Variants of a minibinder against a Bacillota transcriptional regulator

The starting design is an 89-residue minibinder that rests its third and fourth helices against its target, a transcriptional regulator from Bacillota. All the structures and binding effects described here come from computation rather than experiment.

Target sequence: MEELMIPGMKNIDYDKTADNVARFLTDKRYYPRLCKIYQQASPEFIQSPSLSGMPGGSIGNSNEEKLVKYLYAKSIVDGVADTYDKGSVELKVVLDNTLGKISAVEAMIKLHFENTRYYQVKKRALNEFADGLEMKVNCPDLHVYC

Starting binder sequence: MSYAEKAIEEINKIIAILKKKGGGTFSKKEKKEMLKYAKKIKKFIKAIGGSKNMKIMINFLISEIQSPEADVKLLLLVLEYLKSAFKNQ

Co-folded model of the target and the binder:
Amino acid sequence: MEELMIPGMKNIDYDKTADNVARFLTDKRYYPRLCKIYQQASPEFIQSPSLSGMPGGSIGNSNEEKLVKYLYAKSIVDGVADTYDKGSVELKVVLDNTLGKISAVEAMIKLHFENTRYYQVKKRALNEFADGLEMKVNCPDLHVYC
Amino acid sequence: MSYAEKAIEEINKIIAILKKKGGGTFSKKEKKEMLKYAKKIKKFIKAIGGSKNMKIMINFLISEIQSPEADVKLLLLVLEYLKSAFKNQ
Repeated sequence: MEELMIPGMKNIDYDKTADNVARFLTDKRYYPRLCKIYQQASPEFIQSPSLSGMPGGSIGNSNEEKLVKYLYAKSIVDGVADTYDKGSVELKVVLDNTLGKISAVEAMIKLHFENTRYYQVKKRALNEFADGLEMKVNCPDLHVYC
Repeated sequence: MSYAEKAIEEINKIIAILKKKGGGTFSKKEKKEMLKYAKKIKKFIKAIGGSKNMKIMINFLISEIQSPEADVKLLLLVLEYLKSAFKNQ
């Protein structure tokens, strides 16, 4: 299914955006994979003398690809962390639930919301996250446009 | 001079500042100067239709220069990457 963008006007599909944010944060192909890349990367291999001042060749290209992958992963991890840190109380609680740190029931208790209200707030919070993340260095635009 | 040669000149100016200081804490003046050069490099990347990887690297450079404590070793690696990429133009 293709979505059309009207030039000069950006209409956001808030339901699909919230779903896309949740998928980005939980699907093993996206944010969790980038977290593993950032956690498992050793700065030693990036800082090797063979990378520094030795462009070209297959060994040099492999180290350059590792550097790019590391910096992209770092940018995303830092951007998610900063968006969380600067986010509303609702955003922090919803992200803790989305990332599996707390249950939905725990989140509802923390925010003093019943089930229906919580899922309305969750949609808004995930859209708030997309807005914040888009402004971070090398971070993706997770909005889905109408 | 080509856009690549101009970009390499700006890269070398940043490298010189980084090597002279030795640490990751830079003055406002030093940051402003490095940012001036980095923004020129970004314009040159645009002008040559630079790769997505070059764009990731220059965006990181600009952000890290403004950090309270910049990782000088990582900055030098990024600058060497960009210099190599421009030389292969």

From the binder's third helix, Asn53, Met57 and Phe60 lie along a target helix that presents Leu67, Val68, Leu71 and Lys74, while binder Ile56, Asn59 and Ser63 meet a target loop at Val137 and Asn138. From the fourth helix, Leu74 touches target Leu71, Leu77 reaches target Ile46 and Leu51, and Tyr81 sits against target Glu64 and Val68. Each mutant is made from the best design so far, the incumbent, and compared with it.

The first mutant has tryptophan in place of Met57, which lies against target Leu67, Val68 and Leu71. It ranks far worse than the starting design. No reliable bound arrangement emerges, so the new contacts are unknown, but a rigid indole is probably too bulky for a space that suits a slender, flexible methionine.

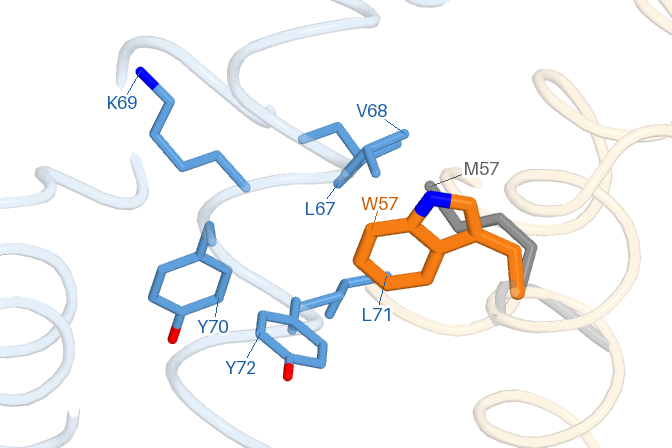
Tryptophan in place of Met57, overlaid on the earlier pose near target Leu67, Val68 and Leu71, with the old side chain gray, the new one orange and target residues blue. The close-ups each come from a single predicted structure, whose polar contacts are dashed; the discussion ignores those that don't recur across predictions.

Next comes histidine in place of Leu77, the fourth-helix residue touching target Ile46 and Leu51. This mutant is predicted to bind worse, and leucine stays. The histidine still meets target Ile46 and hydrogen-bonds to its backbone, but loses target Leu51. A polar ring seems a poor exchange for a greasy side chain among these hydrophobic neighbours.

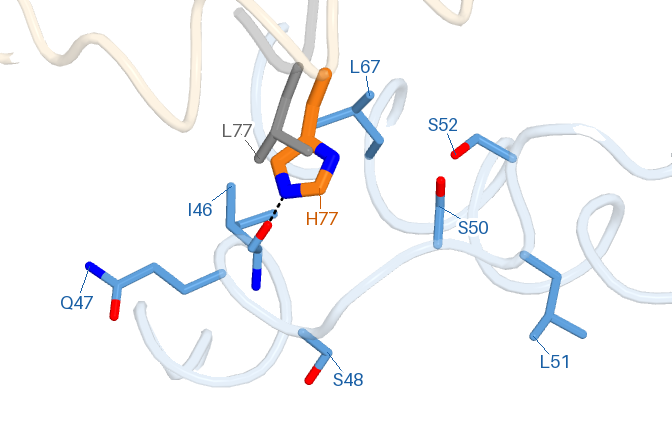
Histidine in place of Leu77, with target Ile46, Leu51 and Leu67.

Glutamine in place of Glu80 removes a charge from a fourth-helix position that only grazes target Ser52. The ranking is about the same, and the edit is not kept. Glutamine brushes target Leu51 and Met54, so neither side chain appears to contribute much in this pose.

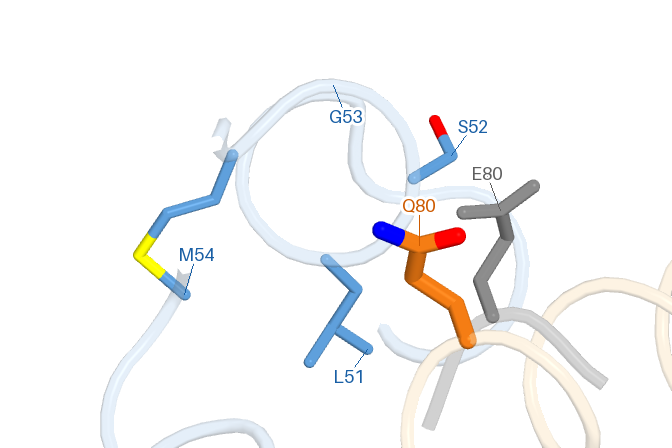
Glutamine in place of Glu80, with target Leu51, Ser52 and Met54.

On the third helix, serine in place of Asn59 shortens a side chain that hydrogen-bonds to target Asn138. The mutant ranks better and becomes the incumbent. Serine hardly reaches target Val137 and Asn138, and the binder shifts: its Asn53 gains hydrogen bonds to target Glu64 and Glu65, and its Ile56 settles on target Val68. Meanwhile binder Met57 leaves target Leu67 and Leu71, and binder Tyr81 leaves target Val68. The gain probably owes more to this new seating than to any contact of the serine.

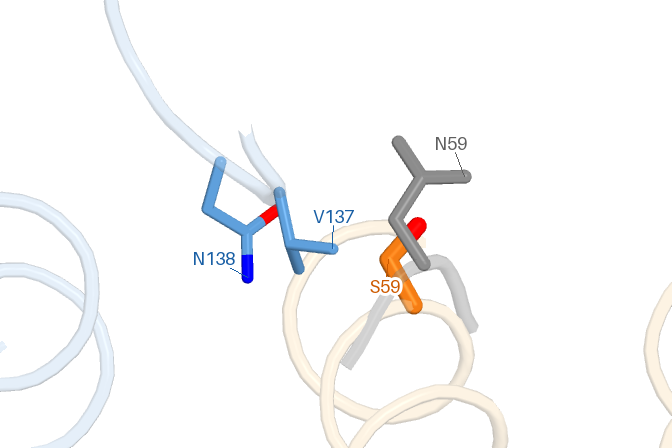
Serine in place of Asn59, with target Val137 and Asn138.

The next mutant combines asparagine in place of Ile56 with aspartate in place of Ser59. The isoleucine rests on target Val68 and hydrogen-bonds through its backbone to target Asn138, while the serine skims the target's Val137 and Asn138. Predicted binding is far worse, and the binder cannot be placed with confidence. Losing hydrophobic cover for target Val68 could be responsible, as could a negative charge beside the loop; the effects cannot be separated.

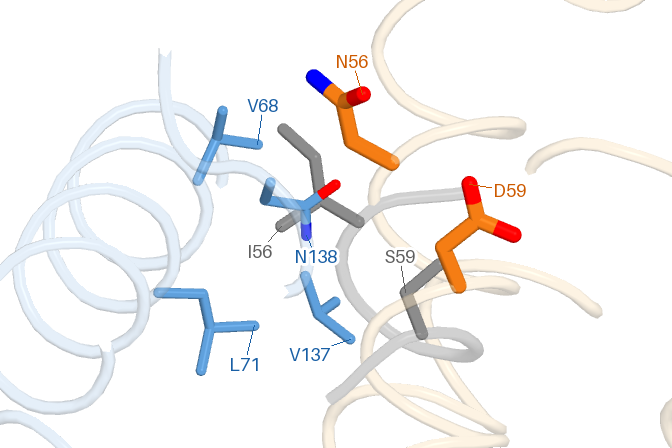
Asparagine in place of Ile56 and aspartate in place of Ser59, with target Val68, Val137 and Asn138.

Another pair puts lysine in place of Glu80 and asparagine in place of Tyr81. In the incumbent, the glutamate touches target Pro49. The tyrosine hydrogen-bonds to the backbone of target Gln47 and lies among target Gln47, Ser48, Pro49, Asn63, Glu64 and Leu67. This mutant ranks far worse and yields no dependable pose. The charge reversal, the loss of the ring or their combination may be the cause, so neither edit takes the blame alone.

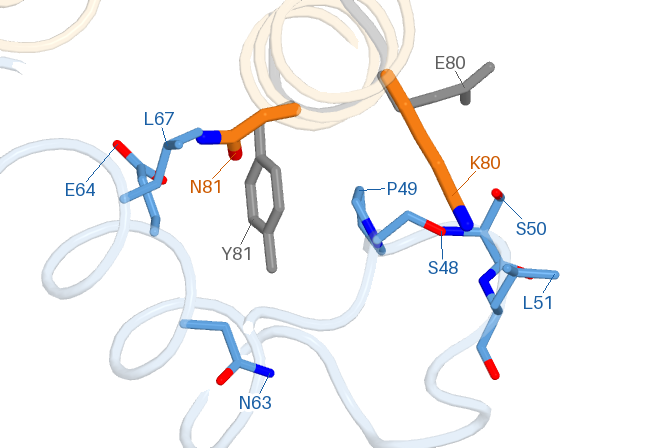
Lysine in place of Glu80 and asparagine in place of Tyr81, overlaid on the earlier pose near target Pro49, Glu64 and Leu67.

Lysine in place of Ser67 alters a binder loop residue that has no lasting contact with the target. The mutant is predicted to bind better and takes over as incumbent. The lysine forms a salt bridge with target Asp78, though it also approaches the like charge of target Lys74, and binder Leu74 loses touch with target Pro43. The bridge may help, but simply replacing serine in this loop could matter as much.

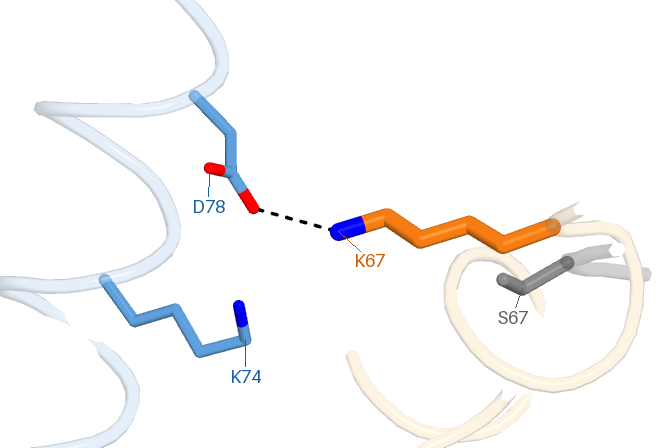
Lysine in place of Ser67, with target Lys74 and Asp78.

Toward the end of the fourth helix, isoleucine goes in place of Ser84, which touches target Pro49. The mutant ranks level with the incumbent, so serine remains. Isoleucine meets the same proline, while binder Tyr81 loses contact with target Ile46 and Ser48. The added hydrophobic bulk apparently finds nothing more to cover.

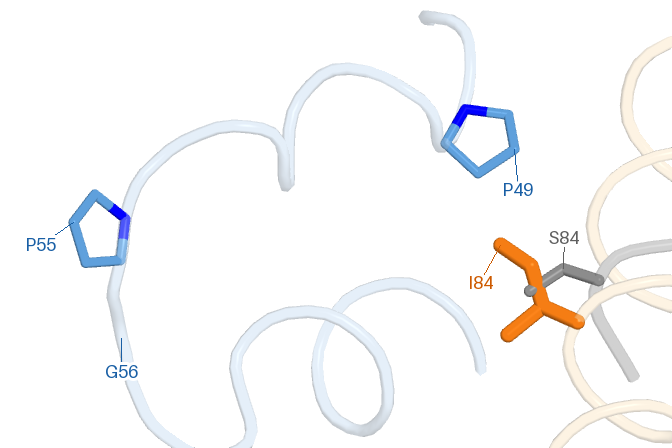
Isoleucine in place of Ser84, with target Pro49, Pro55 and Gly56.

Phenylalanine in place of Asn53 replaces an amide that hydrogen-bonds to target Glu64 and Glu65 and leans on target Val68. The result ranks far worse. The ring lies against target Glu64, Leu67 and Val68, but cannot make those hydrogen bonds. Binder Ile56 also loses its backbone bond to target Asn138, binder Met57 moves from target Val68 to Leu67, and binder Leu77 leaves that leucine. The binder's own Glu64 gains a salt bridge to target Lys74 but nears target Asp78. The asparagine's polar contacts likely help hold the helix in register.

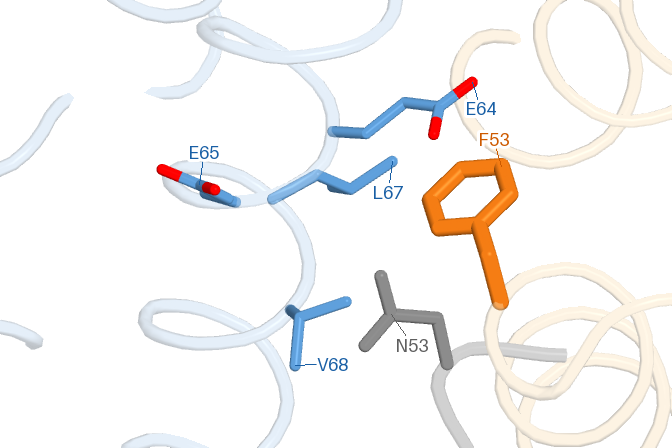
Phenylalanine in place of Asn53, with target Glu64, Glu65, Leu67 and Val68.

The following mutant has asparagine in place of Ser59, restoring the starting residue, and histidine in place of Tyr81. The serine grazes target Val137 and Asn138. The tyrosine bonds to the backbone of target Gln47 and contacts target Ile46, Ser48, Pro49, Asn63, Glu64 and Leu67. Together the edits rank better, and both are carried forward. Asparagine touches the loop as lightly as serine did, and histidine keeps the backbone bond and the tyrosine's neighbours apart from target Ile46 and Ser48. These contacts do not explain the gain, and neither edit can be credited alone.

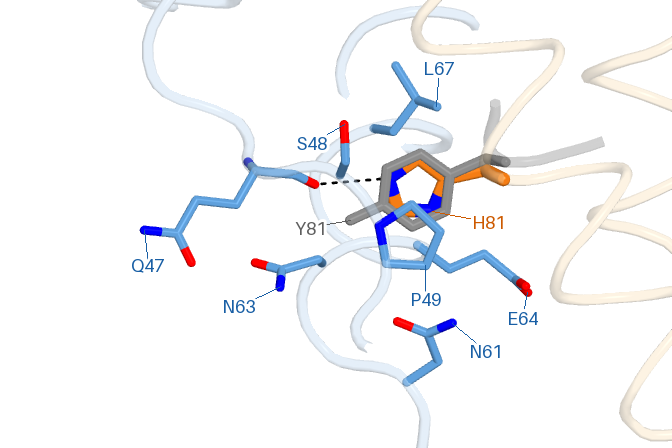
Histidine in place of Tyr81, with target Gln47, Pro49, Asn63, Glu64 and Leu67.

Phenylalanine in place of His81 then changes the ring that bonds to the backbone of target Gln47 and sits among target Pro49, Asn63, Glu64 and Leu67. Predicted binding is about the same, and histidine stays. Phenylalanine gives up the hydrogen bond, keeps the other neighbours and adds target Ile46, which suggests that the bond is dispensable or that extra packing offsets it.

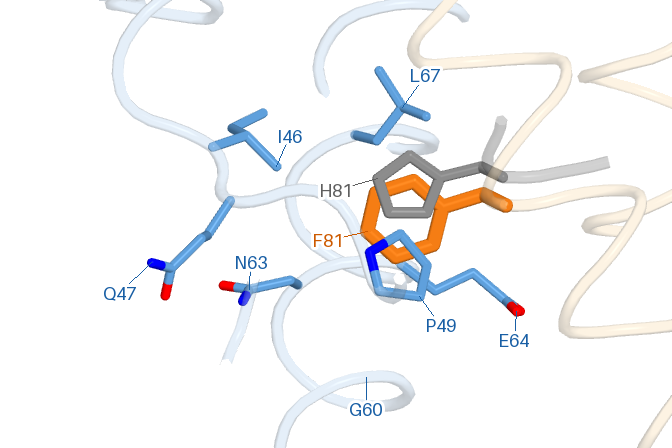
Phenylalanine in place of His81, with target Ile46, Gln47, Pro49 and Leu67.

Back on the third helix, phenylalanine goes in place of Ile56, which contacts target Val68 and Asn138 and makes a backbone hydrogen bond to the latter. This mutant is predicted to bind far worse. The ring retains both neighbours and reaches target Leu71 and Tyr72, while binder Leu74 meets target Lys74 and binder Glu64 comes close to the like-charged target Asp78. Despite the wider contact, the large ring may seat the helix less comfortably.

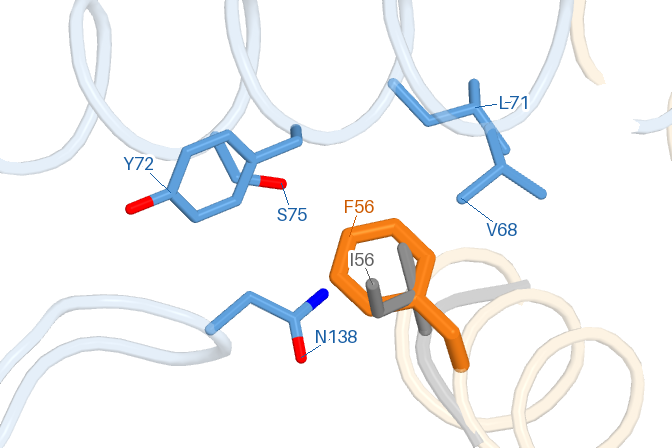
Phenylalanine in place of Ile56, with target Val68, Leu71, Tyr72 and Asn138.

Alanine in place of Ile56 comes paired with arginine in place of Asn59. The isoleucine spans target Val68 and Asn138, and the asparagine only brushes target Val137 and Asn138. The pair ranks far worse. Arginine hydrogen-bonds to target Asn138 and binder Leu74 meets target Lys74, but alanine scarcely reaches target Val68, and binder Met57 loses it too. Uncovering that valine is a plausible cause, though the arginine may share responsibility.

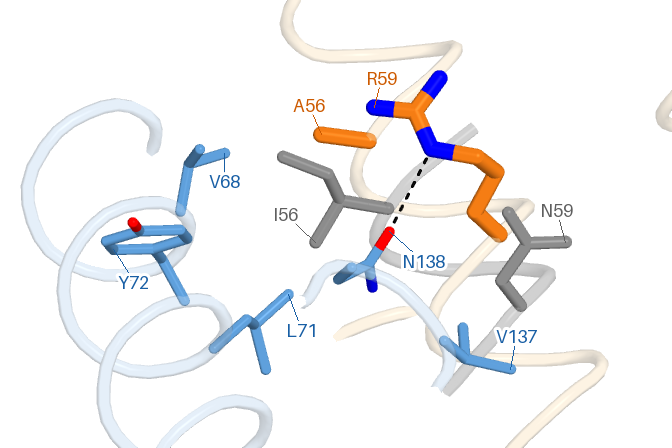
Alanine in place of Ile56 and arginine in place of Asn59, with target Val68, Val137 and Asn138.

Valine in place of His81 removes the ring that meets target Gln47, Pro49, Asn63, Glu64 and Leu67. The ranking hardly moves, and the incumbent stands. Valine touches only target Glu64 and Leu67, and binder Ser84 parts from target Pro49. It seems that neither a ring nor the bond to target Gln47 is essential here.

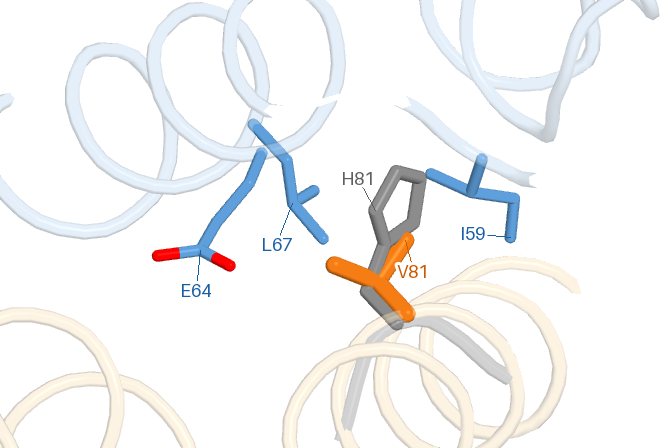
Valine in place of His81, with the old binder overlaid on the new pose near target Ile59, Glu64 and Leu67.

Glycine in place of Lys87 strips a side chain near the binder's C-terminus that makes no persistent target contact. This mutant is predicted to bind about as well as the incumbent and is not adopted. Glycine makes no lasting contact either, and its flexibility probably costs little so near the end of the helix.

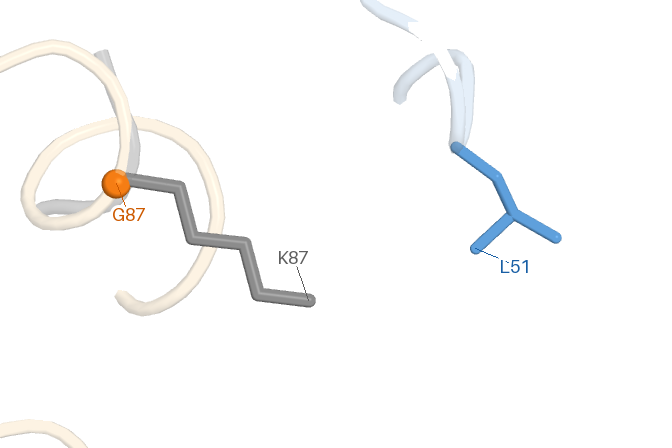
Glycine in place of Lys87, with target Leu51.

Methionine in place of Leu77 is combined with asparagine in place of His81. The leucine lies against target Ile46, Ser48 and Leu67, and the histidine bonds to the backbone of target Gln47 amid target Pro49, Asn63, Glu64 and Leu67. The mutant ranks about the same, and neither edit is kept. Methionine touches target Gln47, asparagine bonds to the backbone of target Glu64 and touches target Leu67, and binder Ser84 loses target Pro49. This region appears to accept alternative contacts, so asparagine at 81 need not be harmful in itself.

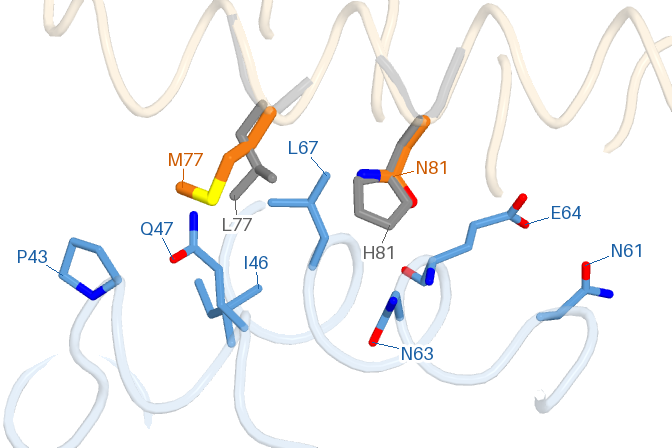
Methionine in place of Leu77 and asparagine in place of His81, with target Ile46, Gln47, Glu64 and Leu67.

Tryptophan in place of Phe60 enlarges the third-helix ring resting on target Leu71 and Lys74. Predicted binding shows no clear change, and phenylalanine stays. Tryptophan keeps target Leu71 but not Lys74, and binder Leu74 loses target Tyr70. Either aromatic side chain seems able to cover the target leucine.

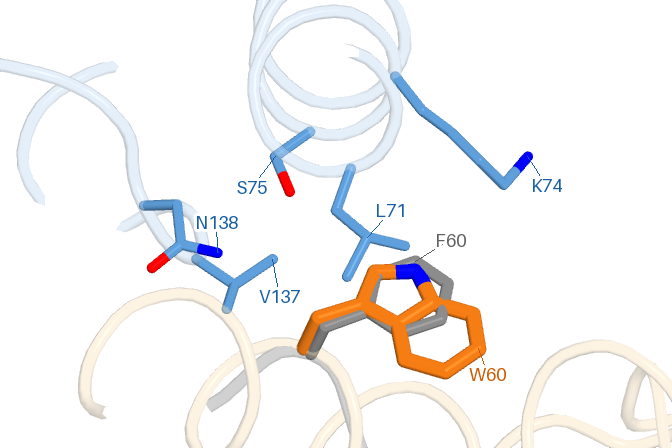
Tryptophan in place of Phe60, with target Leu71, Lys74 and Val137.

Alanine in place of Lys67 trims the loop residue that pairs with target Asp78 and lies near target Lys74. The mutant ranks alongside the incumbent, which is retained. Alanine has no stable target contact, while binder Asn59 gains a hydrogen bond to target Asn138. The salt bridge therefore looks unnecessary, perhaps because nearby repulsion offsets it or because the new bond compensates.

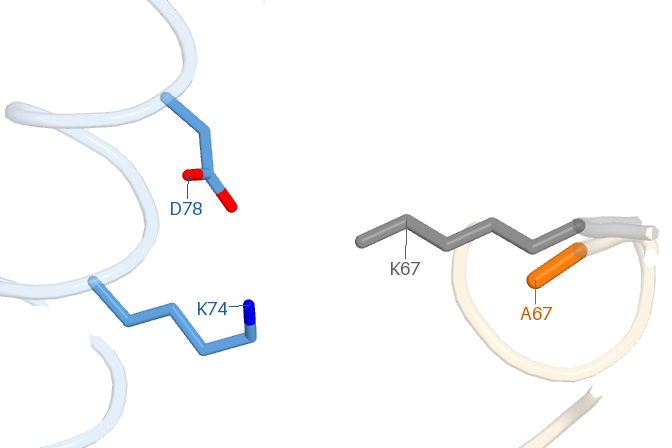
Alanine in place of Lys67, with target Lys74 and Asp78.

The best design overall has lysine in place of Ser67 and histidine in place of Tyr81, with position 59 back at its original asparagine. It ranks far better than the starting design, and its interface is predicted with confidence.

Final binder sequence: MSYAEKAIEEINKIIAILKKKGGGTFSKKEKKEMLKYAKKIKKFIKAIGGSKNMKIMINFLISEIQKPEADVKLLLLVLEHLKSAFKNQ

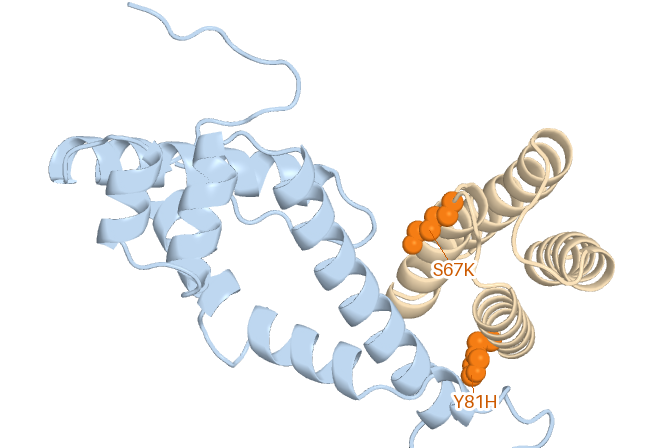
The final complex, with the target pale blue, the binder pale orange and the side chains that differ from the start as orange spheres.

The predictions favor a binder whose third helix fits closely around target Val68. That means a small hydrogen-bonding side chain at binder position 53, as asparagine provides for target Glu64 and Glu65, and medium-sized aliphatic side chains at 56 and 57, with the backbone of 56 bonded to target Asn138. An aromatic residue at binder position 60 covers target Leu71. On the fourth helix, hydrophobic Leu74, Leu77 and Val78 cover target Ile46, Leu67, Tyr70 and Leu71.

There is more freedom at binder position 81, where histidine, phenylalanine and valine rank alike and all reach target Glu64 and Leu67. Lysine and alanine serve about equally at binder position 67, and the single edits at 80, 84 and 87 make little difference. The predictions argue against aromatic bulk at 53, 56 or 57 and against histidine at 77. They also disfavor a small or polar residue at 56 combined with a charge at 59, and lysine at 80 combined with asparagine at 81.